Researcher: A helical glutamine meets three light-chain residues where this antibody Fv is modelled on its target, a stress-response A/B barrel domain-containing protein from Tremellomycetes.

The target: MGKIIHIVLWKLKGNHEVAKEAISALYKVPGAESMKLGPPLIDARAKGFNWGLYSVFSSSEALQKYAVSEEHVKVVENNVKPNIEDILAYDFELDA

The starting Fv: VH: EVQLVQSGAEVKKPGESLKISCKGSGYKFKYYEIHWVRQAPGQRLEWMGSIDAFNGYTAYNQKFKDRFVFSLDTSVSTAYLQISSLKAEDTAVYYCARAFAYLIEYWGQGTTVTVSS VL: DIQMTQSPSSVSASVGDRVTITCSASQGEGYTFNWYQQKPGKAPKLLIYHADSLQSGVPSRFSGSGSGTDFTLTISSLQPEDFATYYCQYNYYGIFTFGGGTKLEIK

In silico complex, binder last:
Amino acid sequence: MGKIIHIVLWKLKGNHEVAKEAISALYKVPGAESMKLGPPLIDARAKGFNWGLYSVFSSSEALQKYAVSEEHVKVVENNVKPNIEDILAYDFELDA
Amino acid sequence: EVQLVQSGAEVKKPGESLKISCKGSGYKFKYYEIHWVRQAPGQRLEWMGSIDAFNGYTAYNQKFKDRFVFSLDTSVSTAYLQISSLKAEDTAVYYCARAFAYLIEYWGQGTTVTVSS
Amino acid sequence: DIQMTQSPSSVSASVGDRVTITCSASQGEGYTFNWYQQKPGKAPKLLIYHADSLQSGVPSRFSGSGSGTDFTLTISSLQPEDFATYYCQYNYYGIFTFGGGTKLEIK
């Protein structure tokens, strides 16, 4: 099993700079080999999603552990979900 | 204390409909998923599908796509399972359960449904 | 569809015994294996998630292991309250499948 690319797209609500800062708490959650947040380069093609996450996990098991970890659940509940109106997650295996 | 409390037992005849409620408390209902699982007498647990309380998106086990409808009323922290055109083989205990990231963690007490003529 | 083969279907054991239950999935490379306990007349309870992680409040005599398609639940020293049916559960890309169950009877 190769590494997993974990992509998450959000539609932010409210003040977007406040939302982006709140969501940046994900950088403090352990488990990913790398993690980056950023905007779409072309808004018109992004279907209303306006903030995104790219992250890399060493395995499917590592991603699953991260996803249900206490640290992750708290950040999602306190920082992510209150600041978004929609979410799309898309995971795939690198070099499969 | 996370709790899911389901509506009471139902006795029905073939062809009737019913709606099971599942009220969540002790957590932020909108931020989690509700899964529905059924267990016919003496049989294994059978996953029926899920509804994401955040956005209303549903996923159904193919077996349950036709007569089974999941819905929500987030203003009262409640999920619903509606079953139409009941058949004798729908006799089972129906559970709701709370999940996060597709890990089913907390279960309701179950609702026993008996369908007989 | 994914088939889950759980064995044994039933087992009788004495207090203090070590009990091992196995579960095999018909296809690998799914998401997770989890283990649930169900006592008569009660809802299932999560015991082990992600193959080997113990759920909060579950006694340490329960443990899980395995990867790929083959997974094991072990009770190291059986207690009277462990009388129950045990189910494995596989998550294959958002599709959940439960094993057939293992009924554990205390002698």
């Amino acid at each position: 099993m190769g590494k997993i690319i974990h992509i998450v797209l959000w539609k932010l609500k409210g003040n977007h700079e406040v939302a982006k800062e709140a969501i940046s708490a994900l950088y403090k959650v352990p488990g990913a080999e790398s993690m980056k947040l950023g905007p779409p380069l072309i808004d018109a093609r992004a279907k209303g999603f306006n903030w995104g996450l790219y992250s890399v996990f060493s395995s499917s098991e590592a991603l699953q552990k991260y996803a249900v970890s206490e640290e992750h659940v708290k950040v999602v509940e306190n920082n992510v979900k209150p600041n978004i109106e929609d979410i799309l997650a898309y995971d795939f295996e690198l070099d499969a | 204390e996370v709790q899911l409390v389901q509506s009471g037992a139902e006795v029905k005849k073939p062809g009737e409909s019913l709606k099971i409620s599942c009220k969540g408390s002790g957590y932020k209902f909108k931020y989690y998923e509700i899964h529905w699982v059924r267990q016919a007498p003496g049989q294994r647990l059978e996953w029926m599908g899920s509804i994401d309380a955040f956005n209303g998106y549903t996923a159904y086990n193919q077996k349950f796509k036709d007569r089974f409808v999941f819905s929500l009323d987030t203003s009262v922290s409640t999920a619903y399972l509606q079953i139409s055109s009941l058949k004798a083989e729908d006799t089972a205990v129906y559970y709701c359960a709370r999940a996060f990231a597709y890990l089913i963690e907390y279960w309701g007490q179950g609702t026993t449904v008996t369908v007989s003529s | 569809d994914i088939q889950m083969t759980q064995s044994p279907s039933s087992v009788s054991a004495s207090v203090g015994d070590r009990v091992t239950i196995t579960c095999s999935a018909s296809q690998g490379e799914g998401y997770t294996f989890n283990w649930y306990q169900q006592k008569p007349g009660k809802a299932p309870k999560l015991l082990i998630y992600h193959a080997d992680s113990l759920q909060s409040g579950v006694p340490s005599r329960f443990s899980g292991s395995g990867s790929g398609t083959d997974f094991t639940l072990t009770i190291s020293s059986l207690q009277p309250e462990d009388f129950a049916t045990y189910y494995c559960q596989y998550n294959y890309y958002g599709i959940f499948t439960f094993g057939g169950g293992t009924k554990l009877e205390i002698k």

Modeller: Structures and outcomes here are all computed, not measured in a laboratory. H: and L: mark heavy- and light-chain residues, numbered sequentially along each chain; target residues have no prefix. The parent is the best design so far.

Researcher: What does H:L103->I + L:G30->R + L:Y31->H do?

Modeller: The modelled interaction gets weaker. H:I103 still meets V68, and L:R30 adds a backbone hydrogen bond to S60. But L:H31 loses the tyrosine's packing and backbone hydrogen bond with that glutamine, Q64, although L:T32 now bonds to it. No substitution can be blamed alone.

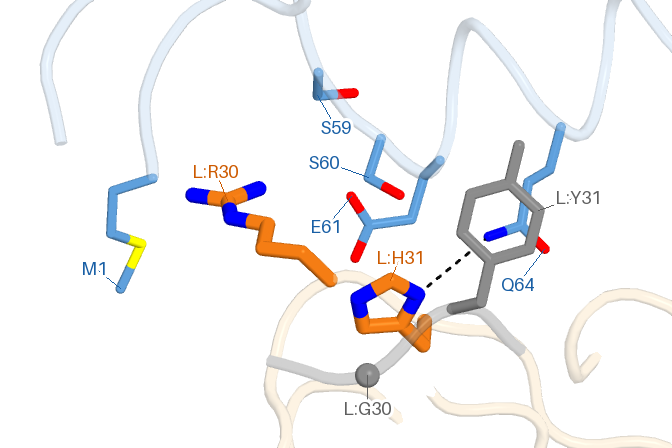
L:G30->R + L:Y31->H near S60, E61 and Q64, with the old binder laid onto the new pose, old side chains gray, new ones orange and target residues blue. Each close-up shows one of several predicted models, with close polar atoms joined by dashes; the discussion ignores those that don't recur across predictions.

Researcher: And H:K28->E + L:Y31->F?

Modeller: A large predicted loss, with no reliable placement of the Fv. H:K28 lies against E77 in the parent, so a glutamate there may be repelled, though the ring on Q64 changes too.

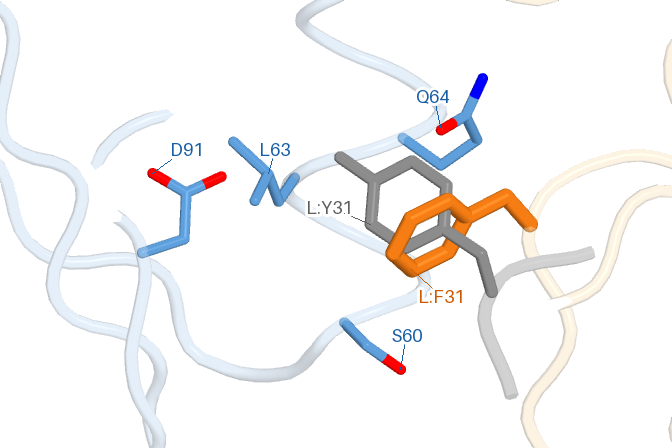
L:Y31->F with S60, L63 and Q64.

Researcher: What about H:E105->D + L:T32->S?

Modeller: Predicted binding is improved, and this mutant becomes the parent. Neither acid at H:105 holds a steady target contact, and the smaller L:S32 only grazes Q64, where threonine packs. Elsewhere, H:F54 gains contact with D86, but the contacts offer no clear explanation.

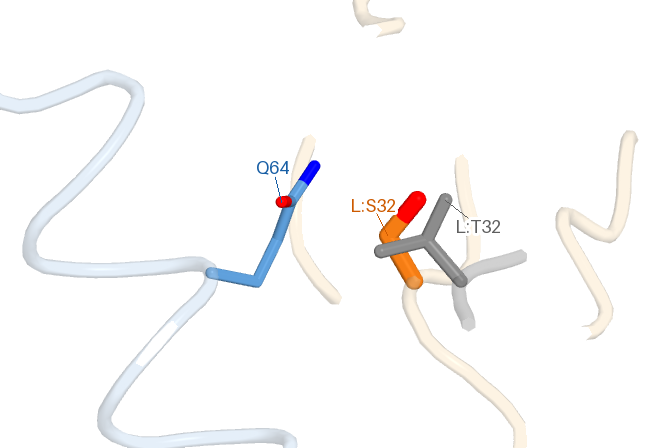
L:T32->S beside Q64.

Researcher: How does H:Y31->F + H:Y32->L + H:L103->P fare?

Modeller: It is expected to reduce affinity sharply, and no dependable pose emerges. Leucine cannot supply H:Y32's hydrogen bond to E77, phenylalanine removes a hydroxyl near E77 and K81, and proline may distort CDR-H3 at V68. Any could contribute.

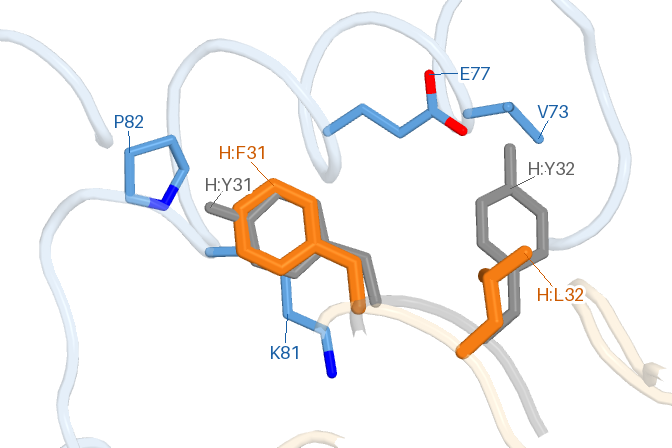
H:Y31->F + H:Y32->L with V73, E77, K81 and P82.

Researcher: And H:L103->I alone?

Modeller: The modelled interaction gets much weaker. Both isomers rest on V68, so the contacts do not explain it. Isoleucine branches closer to the backbone and may fit this loop less comfortably.

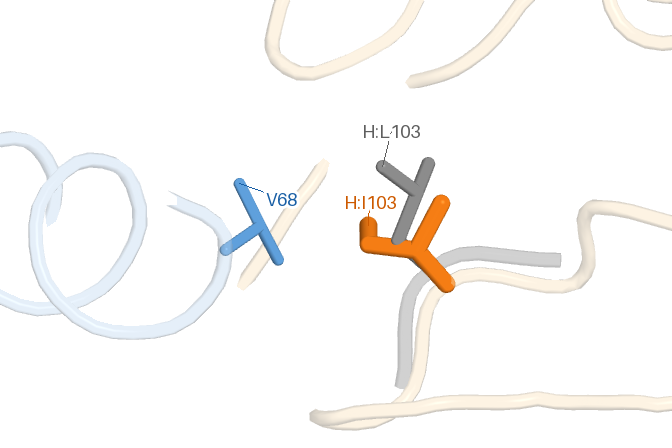
H:L103->I beside V68.

Researcher: What does L:F33->L do?

Modeller: It brings a predicted gain and is carried forward. Neither residue steadily touches the target, but L:Y31 now leans on S60, and L:Y93 hydrogen-bonds to that serine. The smaller side chain may let the light-chain loops settle differently.

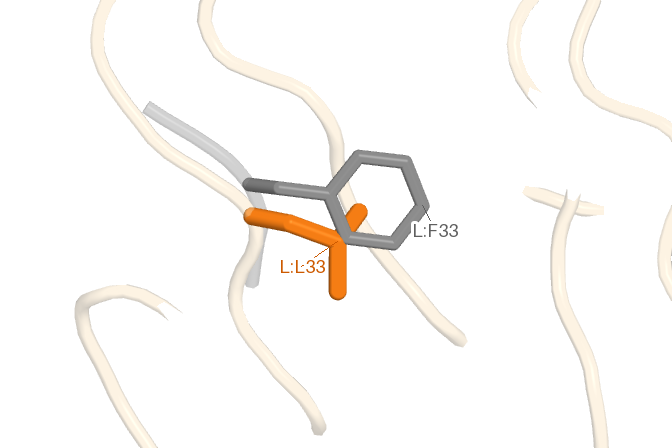
L:F33->L, with no target residue close enough to draw.

Researcher: And L:E29->G + L:N91->M + L:F96->L?

Modeller: The modelled interaction gets stronger, making this the parent. L:29 trades the glutamate's contacts with M1 for a backbone hydrogen bond to S60, perhaps helped by glycine's flexibility, while L:Y93 lets go of S60. L:91 still only brushes Q64, and L:96 has no steady contact. The three substitutions cannot be credited separately.

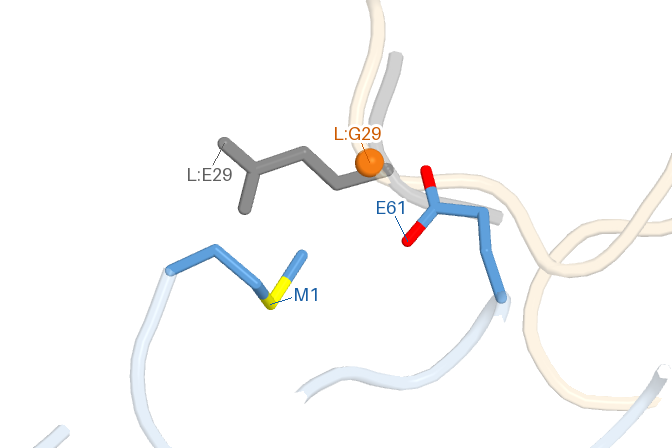
L:E29->G with M1 and E61.

Researcher: What about H:F54->W + L:G29->L + L:Y31->N?

Modeller: Predicted binding is greatly reduced. Tryptophan keeps K81, I84 and E85 but, despite its size, loses D86 and I87. In CDR-L1, the backbone bonds from L:29 and L:30 to S60 vanish, as does the ring's packing against S60 and Q64. Either region could account for the loss.

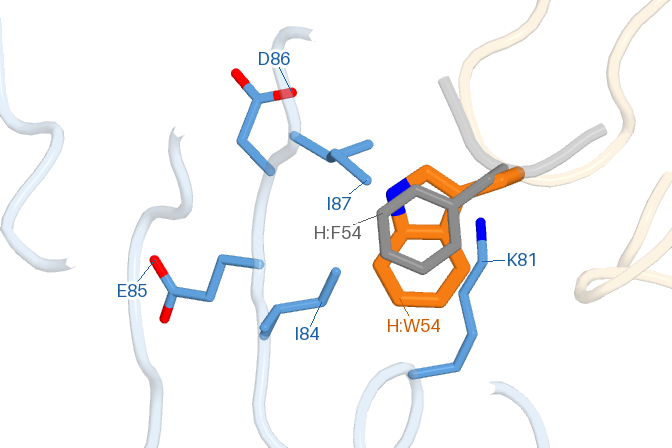
H:F54->W with K81 and I84 through I87.

Researcher: How does H:Y31->D + H:A101->F fare?

Modeller: The predicted loss is large. Aspartate gives up the tyrosine's contacts with K81 and P82 and puts a negative charge beside E77, a likely penalty. H:F101 reaches L63, but its bulk may shift the light chain, since L:Y49 leaves V68 and L:H50 leaves E61.

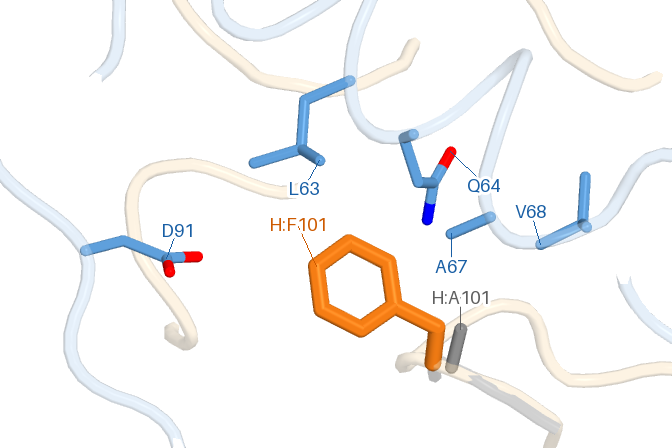
H:A101->F with L63, Q64, A67 and V68.

Researcher: And H:F54->R + L:G30->N?

Modeller: Expected affinity falls steeply, and the pose is uncertain. A flexible cation replaces the ring that spans K81 and I84 through I87, while asparagine may disfavor the backbone shape that bonds L:G30 to S60. Both reasons are conjecture.

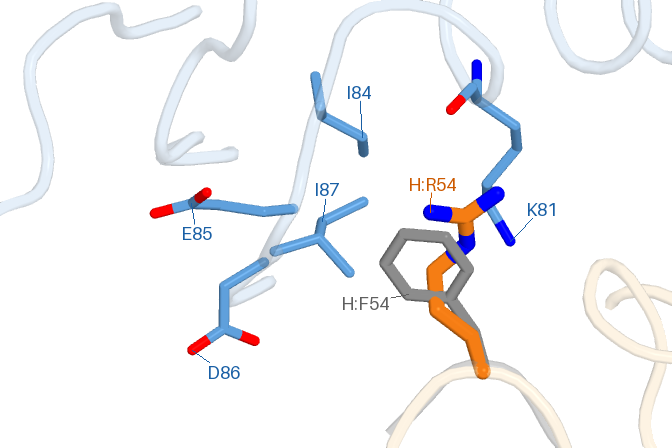
H:F54->R near K81 and I84 through I87, with the mutant laid onto the parent's pose.

Researcher: What does H:N55->K do?

Modeller: Predicted binding is essentially unchanged, so the parent stays. Asparagine skims D86 and I87, whereas lysine lies against D86. Opposite charges bring no evident benefit here, perhaps because water competes for both.

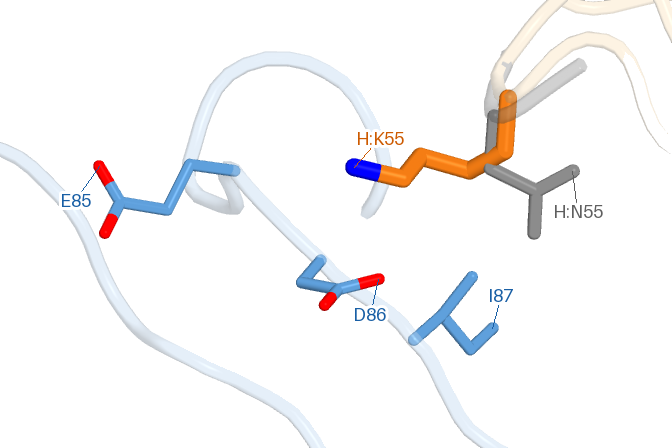
H:N55->K with E85, D86 and I87.

Researcher: And L:Y31->F alone?

Modeller: The modelled interaction holds about level, and tyrosine is retained. Either ring covers S60 and Q64, so the hydroxyl seems dispensable. That points to H:K28->E in the earlier paired loss, although the parent differs.

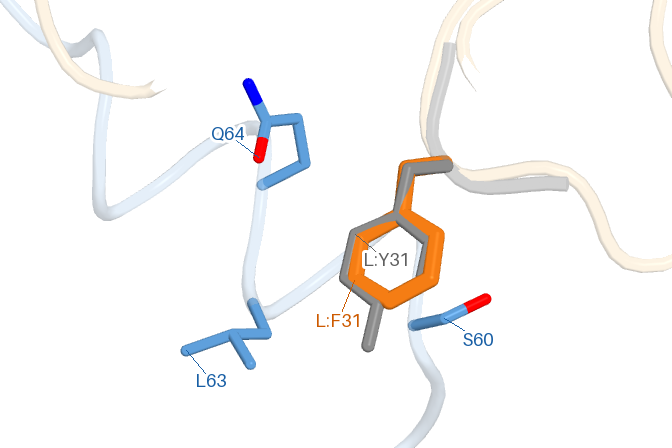
L:Y31->F beside S60, L63 and Q64.

Researcher: What about H:F100->L + H:L103->Y + L:S32->D?

Modeller: This mutant is expected to reduce affinity greatly. H:L100 still meets V73 and V76, H:Y103 meets V68, and L:D32 makes only glancing contact. Yet the backbone bonds from H:A101 to Q64 and L:G30 to S60 disappear, and H:Y31 leaves E77. Altered side-chain sizes may unseat the neighboring loops.

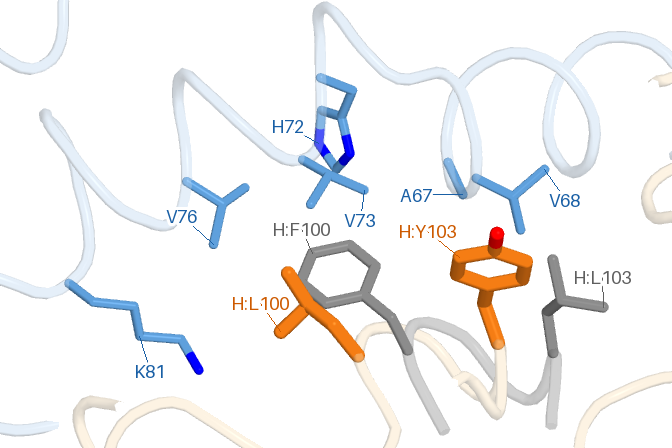
H:F100->L + H:L103->Y with V68, V73 and V76.

Researcher: How does H:Y31->S + H:L103->E fare?

Modeller: The modelled interaction gets far weaker. Serine scarcely reaches E77 and K81 and loses P82. H:E103 hydrogen-bonds to Q64 but brings charge against nonpolar V68, which L:Y49 no longer touches. Lost packing plausibly outweighs the new bonds, including one from H:K28 to N78.

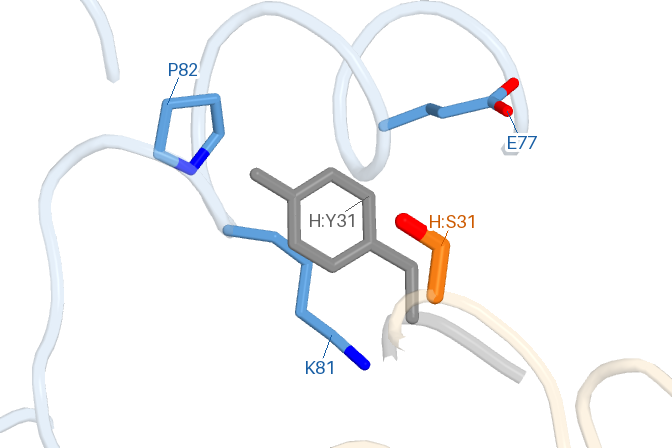
H:Y31->S with E77, K81 and P82.

Researcher: And H:L103->R + L:Y31->R + L:H50->R?

Modeller: Predicted binding is severely reduced, with no trustworthy pose. In the parent, L:H50 bonds to E61's backbone and lies against Q64 and K65, while the other two cover V68, S60 and Q64. Three long cations may crowd this helix and repel K65.

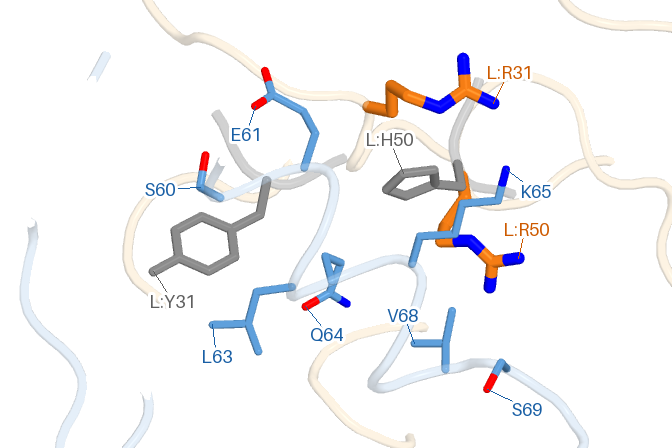
L:H50->R + L:Y31->R near S60, E61, Q64 and K65, with the mutant laid onto the parent's pose.

Researcher: Which design is best overall?

Modeller: The one carrying H:E105->D + L:E29->G + L:T32->S + L:F33->L + L:N91->M + L:F96->L. It shows a large predicted gain over the start, and its interface is confidently modelled.

Its sequence: VH: EVQLVQSGAEVKKPGESLKISCKGSGYKFKYYEIHWVRQAPGQRLEWMGSIDAFNGYTAYNQKFKDRFVFSLDTSVSTAYLQISSLKAEDTAVYYCARAFAYLIDYWGQGTTVTVSS VL: DIQMTQSPSSVSASVGDRVTITCSASQGGGYSLNWYQQKPGKAPKLLIYHADSLQSGVPSRFSGSGSGTDFTLTISSLQPEDFATYYCQYMYYGILTFGGGTKLEIK

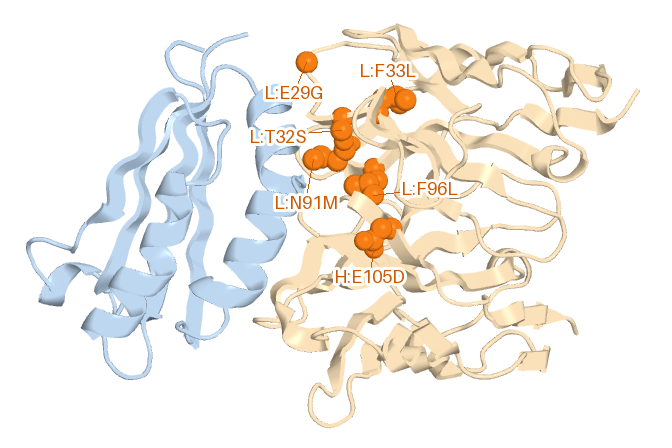
The final complex, with the target pale blue, the binder pale orange and side chains that differ from the start as orange spheres.

Researcher: What does this target want from a binder?

Modeller: The predictions favor closely fitted nonpolar groups in CDR-H3: H:F100 on V73 and V76, small H:A101 on A67 with a backbone bond to Q64, and leucine at H:103 on V68, where even isoleucine fares poorly. They also favor aromatics nearby: H:Y31 across E77, K81 and P82, H:Y32 hydrogen-bonding to E77, and H:F54 along I84 through I87.

On the light chain, they favor glycines at L:29 and L:30 with backbone bonds to S60, tyrosine or phenylalanine at L:31, and leucine at L:33, away from the target. L:Y49 covers V68, and L:H50 meets E61, Q64 and K65.

They disfavor acids near E77, charge against V68, clustered arginines and removal of the contacting rings. Those warnings come from combined substitutions, so each is less certain for any single position.